# Reading a binding site one mutation at a time: a minibinder against a BPSL0067 family protein

Trp92 is the residue to find first on this target, a BPSL0067 family protein from Massilia. It is a large aromatic side chain on a strand, within a site that mixes very different chemistry. Near it in the site are Val110, Gln111 and Arg112, also on strands. Loops bring in Phe97, His100 and the Gly105-Ser106 stretch, and toward one end lie the charged residues Lys117, Lys130 and Asp131.

Every structure and every outcome described here was computed; nothing was measured in a laboratory.

The target sequence, which may be one domain of the protein: MTYFYSGVKKLIGKPLYEDGNCALMVQHYAKLPNSSMWREGAPVLKQESIWAGTAIATFENGRYASHAHNNHVAFFLKFGERNPDGTWHSFWIVEQFKGHGSQPGSGRIVQREIKSKGKVVDTQLGERWKDPSNNADAFSLIE

The binder is a 75-residue minibinder. Its first two helices make the modelled contacts, while its third makes none. The starting design: QTYYEKRDELYNQFYQDYQRELKRNPGLSIEEELEIYQRLQKEYDEKFDALFDAGIAARASGGSSSAAAAAAAAQ

In silico complex, binder last:
């Protein structure tokens, strides 16, 4: 079962939801359960089409790692650029994020384009997505 | 200073630059604010890439201490 919010475009520009935490906004509007229940669905870049407002996230070993730094949760908005072979290279998301310490974060619910950055080899952890929260390859549908 | 501390600092720099742009340009429409956000995000995207690459290179040359830091950050 995937989750979505049909009003996602109307969120863009609104004040932060609560403290600006990325997951809280998407949980609220798409009515997601607690993040411990989320399972990794299909990779976003591998889909032919996705409804605007579909809830997506980064995952580690099929789970959302709410305590890690490089994780992120957002709404899919639309696909962006294609690779020369016709596969998707990028997509747009609707998001927020809170600051660290006393910093105020994104200030509003915003949109951005995220591009494919591929994998790197970590000598300790093996092959992994480069900078997952900023890497289109690292996002999957939340189920 | 760990990769994650440097990442937090870079993220805060991004947000501070964004707020500075908004203060310098009062009265912008929401669409114009979003355009500034997107431009700065693209500029900082390269910096985040470089920071991540430096962190991976440091782990490759540093060995076990980098593994402990990466494992803690993966939580």
């Amino acid at each position: 079962m995937t989750y979505f919010y049909s009003g996602v475009k109307k969120l863009i520009g609104k004040p932060l939801y609560e403290d600006g935490n990325c997951a809280l906004m998407v949980q609220h509007y798409a009515k997601l359960p607690n993040s411990s229940m989320w399972r990794e669905g299909a990779p976003v870049l591998k889909q032919e089409s996705i409804w605007a407002g579909t809830a997506i996230a980064t995952f580690e070993n099929g789970r959302y790692a709410s305590h890690a730094h490089n994780n992120h949760v957002a709404f899919f908005l639309k696909f962006g650029e294609r690779n020369p072979d016709g596969t998707w290279h990028s997509f747009w998301i609707v998001e927020q994020f809170k600051g660290h310490g006393s910093q105020p974060g994104s200030g509003r619910i915003v949109q951005r384009e995220i591009k494919s950055k591929g994998k790197v080899v970590d000598t300790q952890l093996g092959e992994r997505w480069k900078d997952p929260s900023n890497n289109a390859d690292a996002f999957s549908l939340i189920e | 200073q760990t990769y994650y501390e440097k990442r937090d600092e870079l993220y805060n720099q991004f947000y501070q630059d964004y707020q500075r742009e908004l203060k310098r340009n009062p009265g912008l429409s929401i669409e114009e604010e979003l355009e500034i956000y997107q431009r700065l995000q693209k500029e900082y995207d390269e910096k985040f890439d470089a920071l991540f690459d430096a962190g991976i290179a440091a782990r490759a040359s540093g060995g076990s201490s980098s593994a402990a830091a990466a494992a803690a950050a993966a939580q």

In the starting model, helix 1 of the binder runs along the target's loops. Its Arg7 hydrogen-bonds to Asn70 and Ser133 and pairs with Asp131, and its Tyr15 packs on Gly105 and Ser106. Helix 2 covers the strands. There the binder's Gln38 lies on Trp92, Leu34 and Tyr37 sit against Val110, and a series of acidic residues faces the target's Arg108, Lys117 and Lys130.

Each design below changes one or two binder residues in the baseline, meaning the best design so far.

## Tyr11 to Phe

The first mutation was Tyr11 to Phe, on helix 1 of the binder, and with it the predicted affinity for the target fell. The baseline stayed as it was. Tyr11 had no steady contact with the target. Phe11, which differs only in lacking the hydroxyl, packed on the target's Phe97 and His100. More contact came with a worse prediction, and the contacts don't explain why.

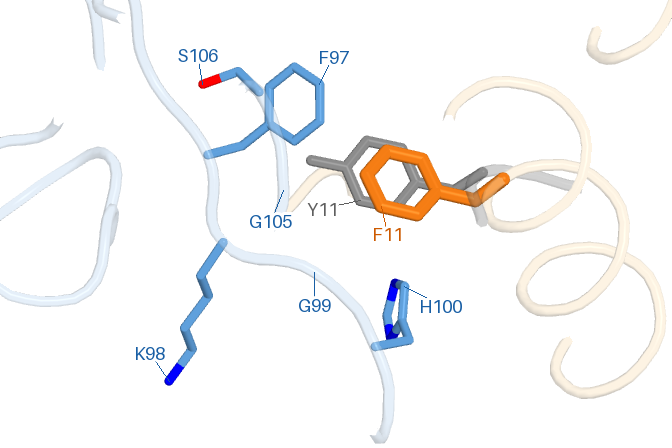
Tyr11 to Phe, with the old side chain in gray, the new one in orange, and target residues including Phe97 and His100 in blue. Only one of the repeated predictions is pictured each time, with dashes for its possible hydrogen bonds; the text goes by what most predictions agree on, which may be fewer bonds.

## Glu33 to Leu with Ala73 to Gly

Glu33 to Leu and Ala73 to Gly were made together, and their joint effect on predicted binding was strongly unfavorable. The baseline was kept. Glu33, on helix 2, had formed a salt bridge with the target's Arg108, while Ala73, on helix 3, had touched nothing steadily. The model found no reliable placement for the new design, so its contacts can't be read. Leucine has no charge to offer Arg108, which may have contributed, but the pair was never separated.

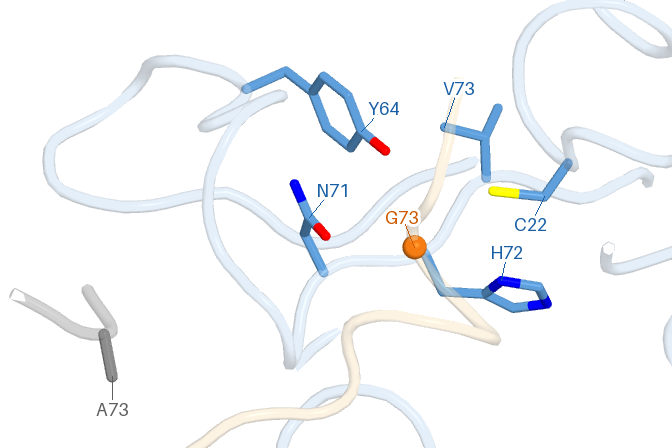
Ala73 to Gly, laid onto the earlier design's pose, near the target's Tyr64 and His72.

## Arg59 to Ser

With Arg59 to Ser, near the end of helix 2, contact with the target was predicted to hold at about the same strength. The baseline was not replaced. Arg59 had packed on the target's Asp122 and Gln124 and paired with Asp122; the short Ser59 only grazed Thr123. The binder also shifted, with Arg7 trading its bonds to Asn70 and Ser133 for one to His69, and Tyr11 packing on Gln103 and Pro104. Those new contacts may have offset the lost salt bridge.

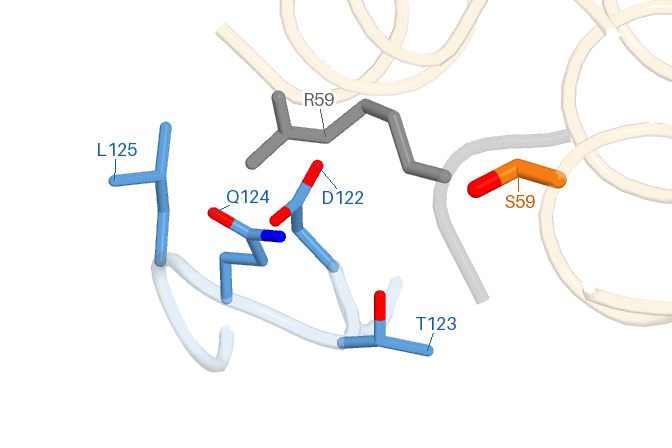
Arg59 to Ser, beside the target's Asp122, Thr123 and Gln124.

## Tyr18 to Gln with Gln38 to Leu

Tyr18 to Gln, on helix 1, and Gln38 to Leu, on helix 2, probably left the binder holding the target less tightly. The baseline carried on unchanged. Leu38 still packed on the target's Trp92, as Gln38 had, while residue 18 went from a marginal touch on Ser106 to no steady contact. The pose moved too: Arg7 lost its hydrogen bonds to Asn70 and Ser133, and Tyr11 gained contacts around Gln103 to Gly105. Losing Arg7's bonds may have hurt, but neither mutation can be blamed alone.

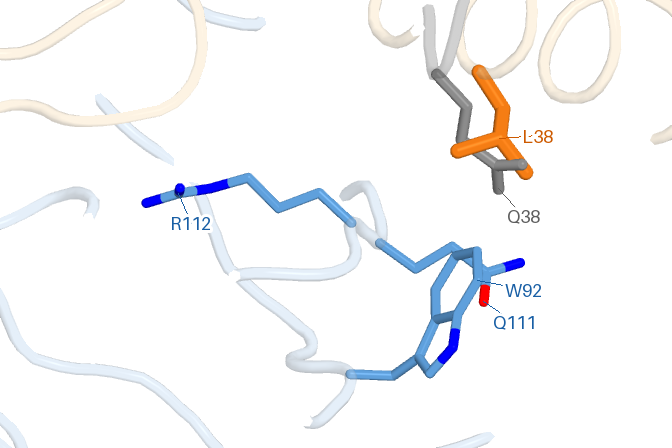
Gln38 to Leu, against the target's Trp92, Gln111 and Arg112.

## Tyr37 to Gln

The Tyr37 to Gln variant was predicted to bind the target far less tightly than the baseline, which therefore stood. Tyr37, in the middle of helix 2, had packed on the target's Val110. With Gln37 the model gave no dependable pose, so there are no new contacts to compare. Since this mutation was made alone, the loss belongs to it. A likely reason is that glutamine, polar and without a ring, is a poorer partner for a nonpolar valine.

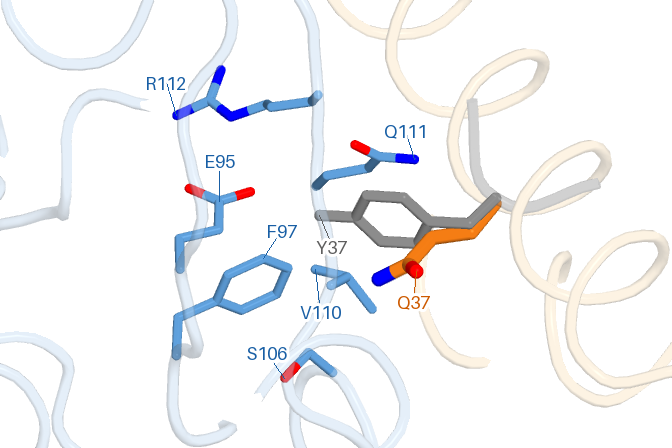
Tyr37 to Gln, laid onto the earlier design's pose, near the target's Val110, Phe97 and Arg112.

## Gln38 to Asp with Ala67 to Val

Here the binder was modified through Gln38 to Asp on helix 2 and Ala67 to Val on helix 3, and its predicted affinity fell steeply. The baseline was retained. Gln38 had packed on the target's Trp92, and Ala67 had made no steady contact. No trustworthy pose emerged. A shorter, charged side chain may suit the face of a tryptophan poorly, though the companion mutation leaves that unproven.

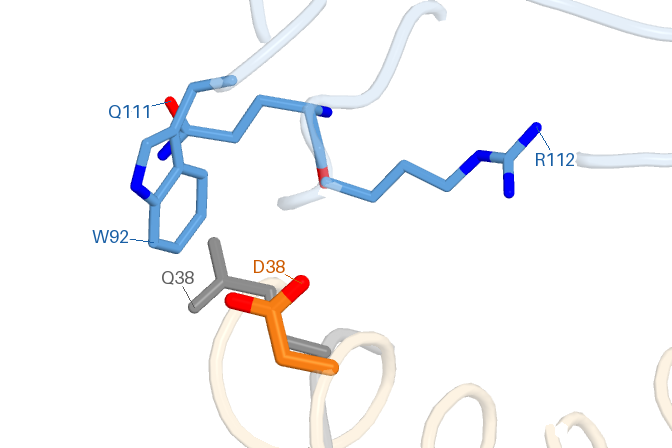
Gln38 to Asp, laid onto the earlier design's pose, against the target's Trp92 and Arg112.

## Phe52 to Leu

The effect of Phe52 to Leu on predicted binding was close to null, and the baseline did not change. Phe52, on helix 2, had packed on the target's Val120, Lys130 and Asp131. Leu52 kept the last two. The pose shifted, costing Arg7 its contacts with Asn70, Asp131 and Ser133, while Tyr15, Ile30 and Leu34 of the binder picked up Gln103, Gly13 and Arg108. Leucine is smaller but still nonpolar, which may be enough here.

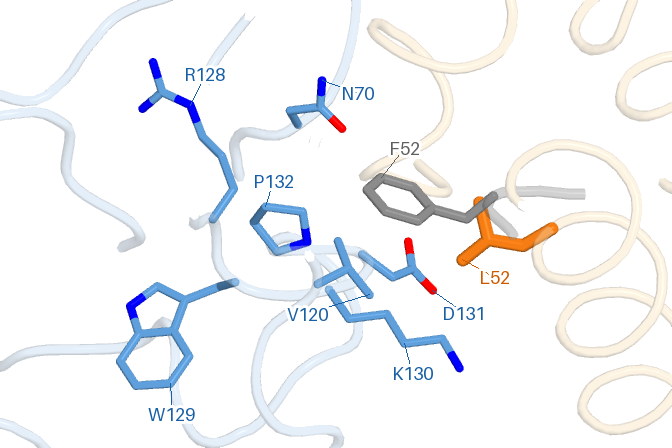
Phe52 to Leu, beside the target's Val120, Lys130 and Asp131.

## Tyr11 to Leu with Tyr15 to Phe

When Tyr11 to Leu and Tyr15 to Phe were applied together on helix 1, contact with the target was predicted to strengthen. This design became the new baseline. Leu11, like Tyr11, had no steady contact. Phe15 kept the packing on the target's Gly105 and Ser106 and added Phe97. Removing a hydroxyl makes residue 15 more nonpolar, which plausibly suits an aromatic neighbor, but the two mutations' shares are unknown.

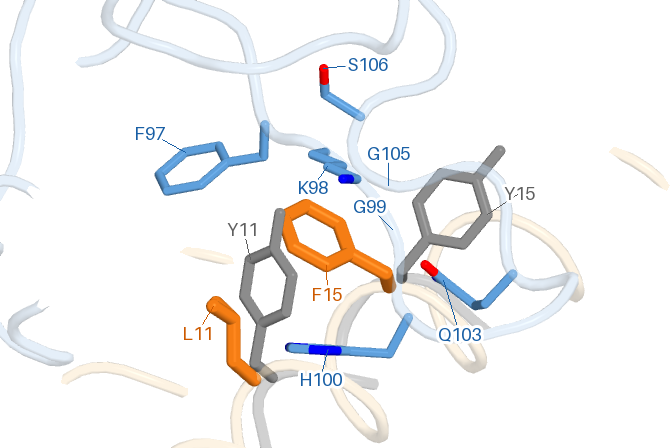
Tyr15 to Phe and Tyr11 to Leu, near the target's Phe97, Gly105 and Ser106.

## Phe15 to Val

Phe15 to Val probably left the binder holding the target more tightly, and the baseline moved forward again. Val15 still packed on the target's Phe97 and Gly105, and it exchanged Ser106 for Pro104. The binder settled differently: Leu11, Phe14 and Tyr37 all came to pack on Phe97, while Arg7 gave up its salt bridge with Asp131. The smaller side chain may have allowed this closer gathering around Phe97.

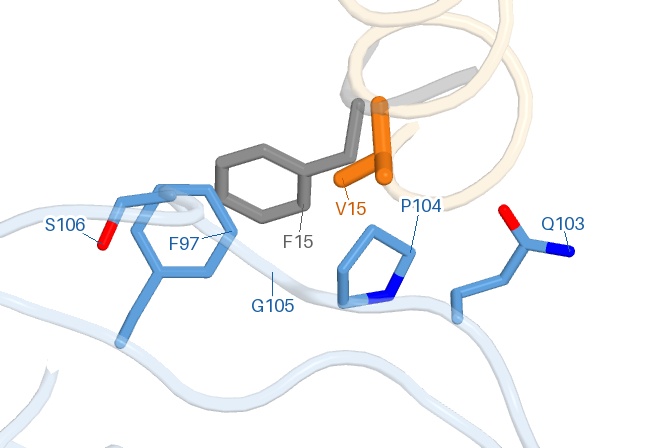
Phe15 to Val, beside the target's Phe97, Pro104 and Gly105.

## Gln19 to Lys with Asp45 to Glu

The variant carrying Gln19 to Lys and Asp45 to Glu was predicted to bind less tightly than the baseline, which was kept. Gln19, on helix 1, had packed on the target's Pro104, and Lys19 only brushed Gln103. On helix 2, Glu45 kept the salt bridge with Lys117 that Asp45 had made. The binder's Asp8 and Gln16 even gained hydrogen bonds to His100 and Gln103. The lost packing on Pro104 is one possible cause, but the pair was not split.

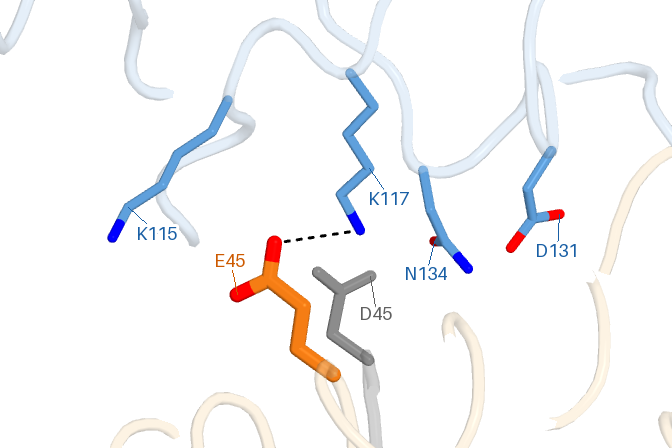
Asp45 to Glu, near the target's Lys117 and Asp131.

## Tyr37 to Glu with Asp49 to Glu

Tyr37 to Glu and Asp49 to Glu modified helix 2 together, and the predicted affinity dropped sharply. The baseline remained. By this stage Tyr37 was hydrogen-bonded to the target's Glu95 and packed on Phe97 and Val110, while Asp49 paired with Lys117. The model offered no usable pose for the double mutant. At position 37, a negative charge facing Glu95 would be expected to repel it, although the change at Asp49 may also have played a part.

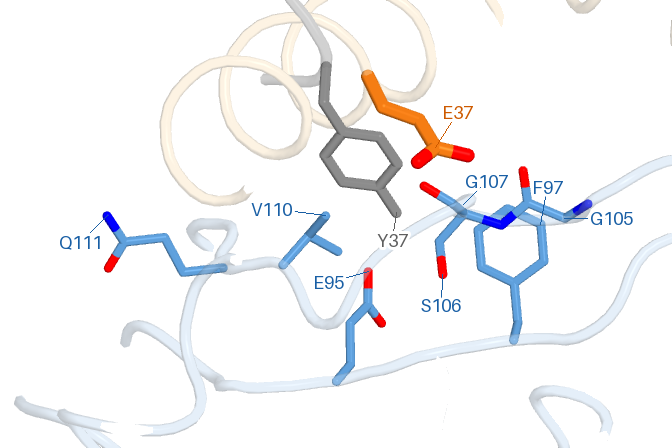
Tyr37 to Glu, laid onto the earlier design's pose, near the target's Glu95, Phe97 and Val110.

## Arg7 to Gly with Leu34 to Arg

The combined effect of Arg7 to Gly and Leu34 to Arg on predicted binding was severely unfavorable, so the baseline held. Arg7, on helix 1, had hydrogen-bonded to the target's Asn70 and Ser133. Leu34, on helix 2, had packed on Val110. Again no pose could be trusted. Glycine has no side chain to make Arg7's bonds, and arginine puts a charge where a nonpolar contact had been. Either change could account for the loss.

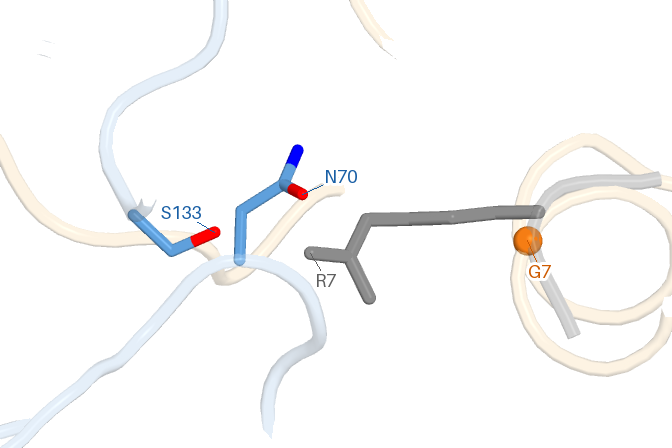
Arg7 to Gly, laid onto the earlier design's pose, near the target's Asn70 and Ser133.

## Asn12 to Asp with Gln41 to Trp

With Asn12 to Asp on helix 1 and Gln41 to Trp on helix 2, contact with the target was predicted to strengthen, and this design became the baseline. Asp12 kept the packing on the target's His100 and added a hydrogen bond to it. Trp41 still packed on Arg112 and now reached Asn134. Elsewhere, the binder's Leu34, Tyr37 and Phe52 gained Ile12, Arg112 and Pro132. Tryptophan's larger surface may help, but the gain belongs to the pair.

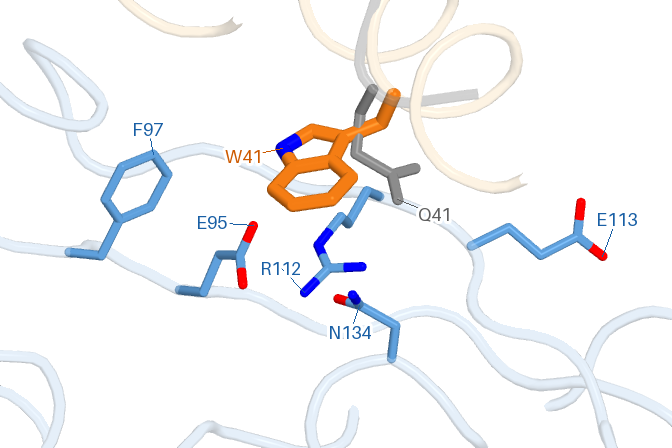
Gln41 to Trp, beside the target's Arg112 and Asn134.

## Phe48 to Ile with Phe52 to Tyr

Phe48 to Ile and Phe52 to Tyr, both on helix 2, probably left the binder gripping the target less tightly. The baseline stood. Residue 48 skimmed the target's Asp131 and Asn134 before and after. Tyr52 kept Lys130 and Asp131 but lost Val120 and Pro132. On helix 1, Tyr3 and Arg7 lost hydrogen bonds to Asn70, while Tyr4 gained one and Arg7 regained its salt bridge with Asp131. This design alone doesn't show which mutation mattered.

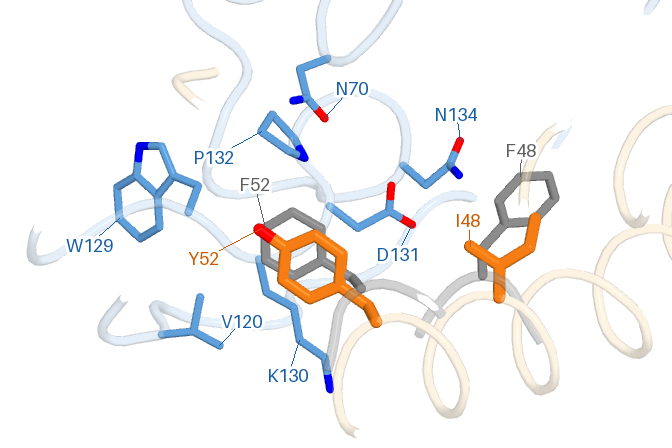
Phe52 to Tyr and Phe48 to Ile, near the target's Lys130, Asp131 and Asn134.

## Phe52 to Tyr with Ser66 to Arg

The variant with Phe52 to Tyr and Ser66 to Arg was predicted to bind about as tightly as the baseline, which was not replaced. Tyr52 kept all four of Phe52's partners on the target: Val120, Lys130, Asp131 and Pro132. Residue 66, on helix 3, had no steady contact either as serine or as arginine. The unchanged contacts agree with the unchanged prediction.

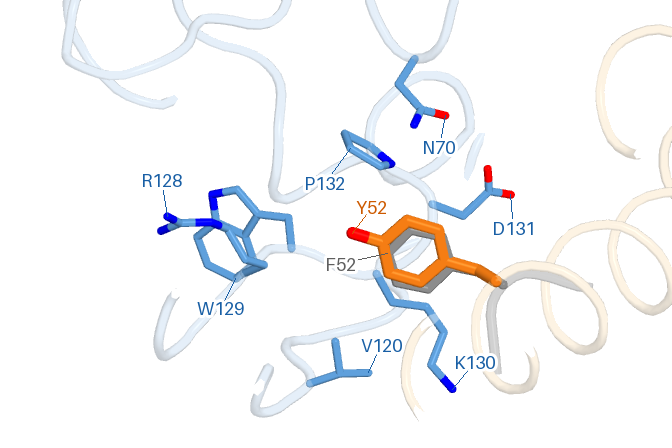
Phe52 to Tyr, beside the target's Val120, Lys130, Asp131 and Pro132.

## Gln16 to Glu with Phe48 to Asp

Through Gln16 to Glu on helix 1 and Phe48 to Asp on helix 2, the binder's predicted affinity fell by a large margin. The baseline was unaffected. Both residues gained a hydrogen bond, Glu16 to the target's Gln103 and Asp48 to Asn134. But Asp48 also came close to the target's Asp131, and the pose shifted, with Tyr3 and Arg7 losing their bonds to Asn70. Like charges repel, which may be part of the cost, though the mutations were not tested apart.

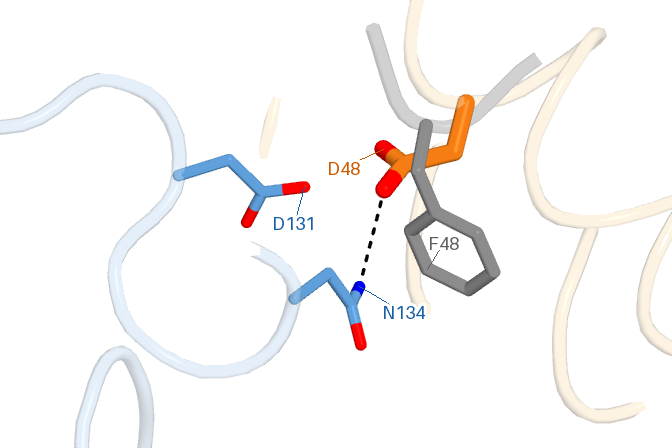
Phe48 to Asp, near the target's Asp131 and Asn134.

## Phe48 to Ile

On its own, Phe48 to Ile had an unfavorable effect on predicted binding, and the baseline stayed in place. Ile48 only grazed the target's Asp131, having lost Phe48's light touch on Asn134. The pose shifted much as it had when this mutation was paired with Phe52 to Tyr: Tyr3 and Arg7 lost their bonds to Asn70, and Phe52 lost Asp131. The smaller side chain may support this helix less well, but the direct contacts explain little.

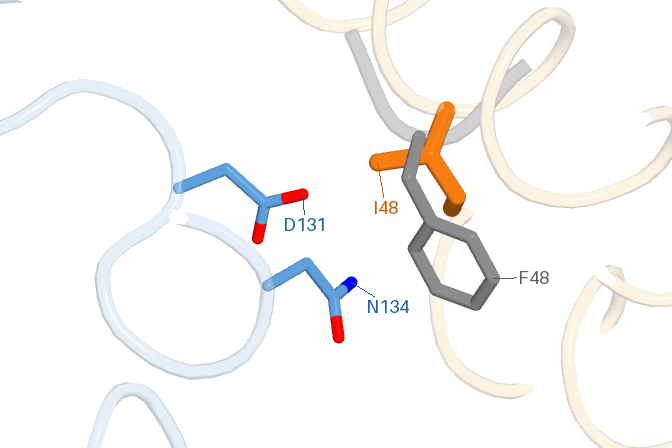
Phe48 to Ile, beside the target's Asp131 and Asn134.

## Phe52 to Tyr

When Phe52 to Tyr was applied alone, contact with the target was predicted to persist essentially unchanged, and the baseline was kept. Tyr52 packed on the same target residues as Phe52: Val120, Lys130, Asp131 and Pro132. Both side chains are aromatic and similar in size, a likely reason for the tie. Taken with the previous design, this suggests that Phe48 to Ile accounted for the loss when the two were combined.

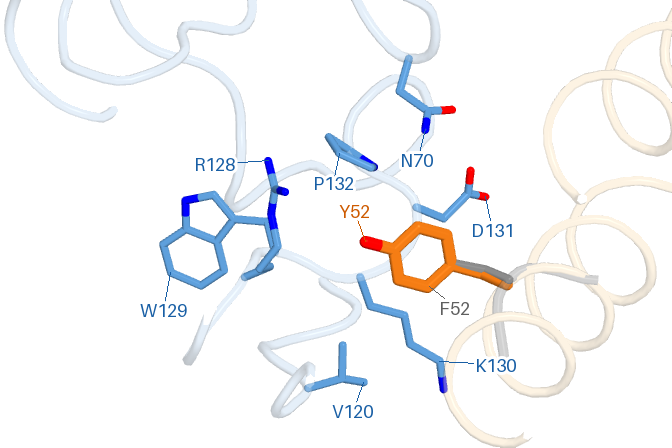
Phe52 to Tyr as a single mutation, near the target's Val120, Lys130 and Pro132.

## Val15 to Phe

Val15 to Phe, which reversed an earlier change, probably left the binder holding the target just as tightly, and the baseline was not replaced. Phe15 kept Phe97, Pro104 and Gly105 on the target and added Ser106. Gln19 gained hydrogen bonds to the backbone of Gly105 and Ser106, but Tyr3 lost its bond to Asn70, and Phe14 and Tyr37 lost their packing on Phe97. These gains and losses may roughly cancel.

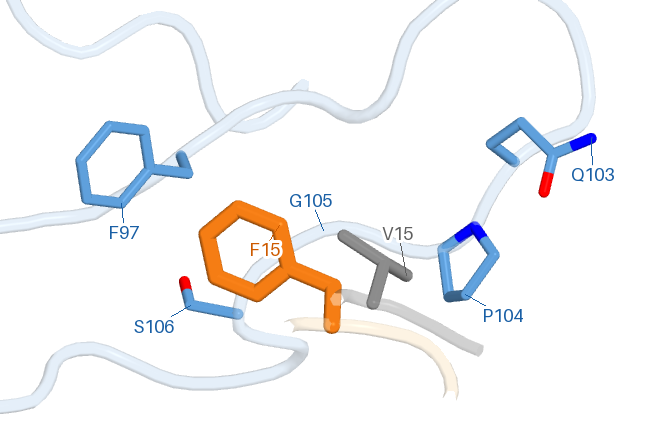
Val15 to Phe, beside the target's Phe97, Pro104, Gly105 and Ser106.

## The best design

The best design overall was the one that introduced Asn12 to Asp and Gln41 to Trp, on top of Leu11 and Val15. It is predicted to bind far better than the starting design, and its modelled interface is a confident one. Its sequence: QTYYEKRDELLDQFVQDYQRELKRNPGLSIEEELEIYQRLWKEYDEKFDALFDAGIAARASGGSSSAAAAAAAAQ

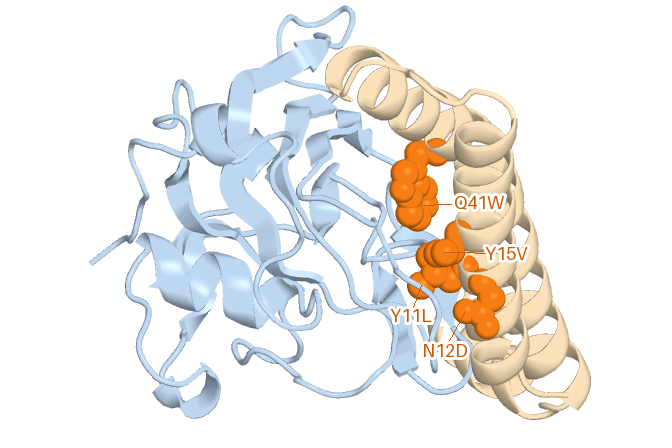
The whole final complex, with the target in pale blue, the binder in pale orange, and the side chains that differ from the start as orange spheres.

## What this target wants from a binder

The predictions favor a nonpolar and aromatic center with charged and polar contacts around it. The clearest requirement is Tyr37, which reaches the target's Glu95, Phe97, Val110 and Arg112. Glutamine there was costly by itself, and glutamate was costly alongside a second mutation.

Position 15 wants a nonpolar side chain facing Phe97 and the Pro104-Gly105 loop. Valine beat phenylalanine in one background and tied with it in a later one, so the preference between them is not firm. At position 11, leucine appeared in a winning pair, while phenylalanine did worse in the starting design. Phe48 is worth keeping despite its faint contacts, since isoleucine alone weakened the prediction. Position 52 is forgiving: leucine, tyrosine and phenylalanine came out about equal, though leucine was tried only in the starting design.

Asp12 beside His100 and Trp41 against Arg112 and Asn134 are favored as a pair. Keeping Arg7 near Asn70 and Ser133, a nonpolar Leu34 on Val110, and Glu33 opposite Arg108 also looks prudent, although each was changed only in company. The same doubt applies to Gln38 on Trp92, where both replacements came with other mutations and fared worse. The salt bridge from Arg59 to Asp122 appears dispensable, at least in the starting design.

What to avoid, on these predictions, is losing the aromatic ring at position 37, or placing negative charge near Glu95 or Asp131 without a basic partner such as Lys117 close by. Extra contacts are also a poor guide by themselves: several designs gained some and were still predicted to bind less well.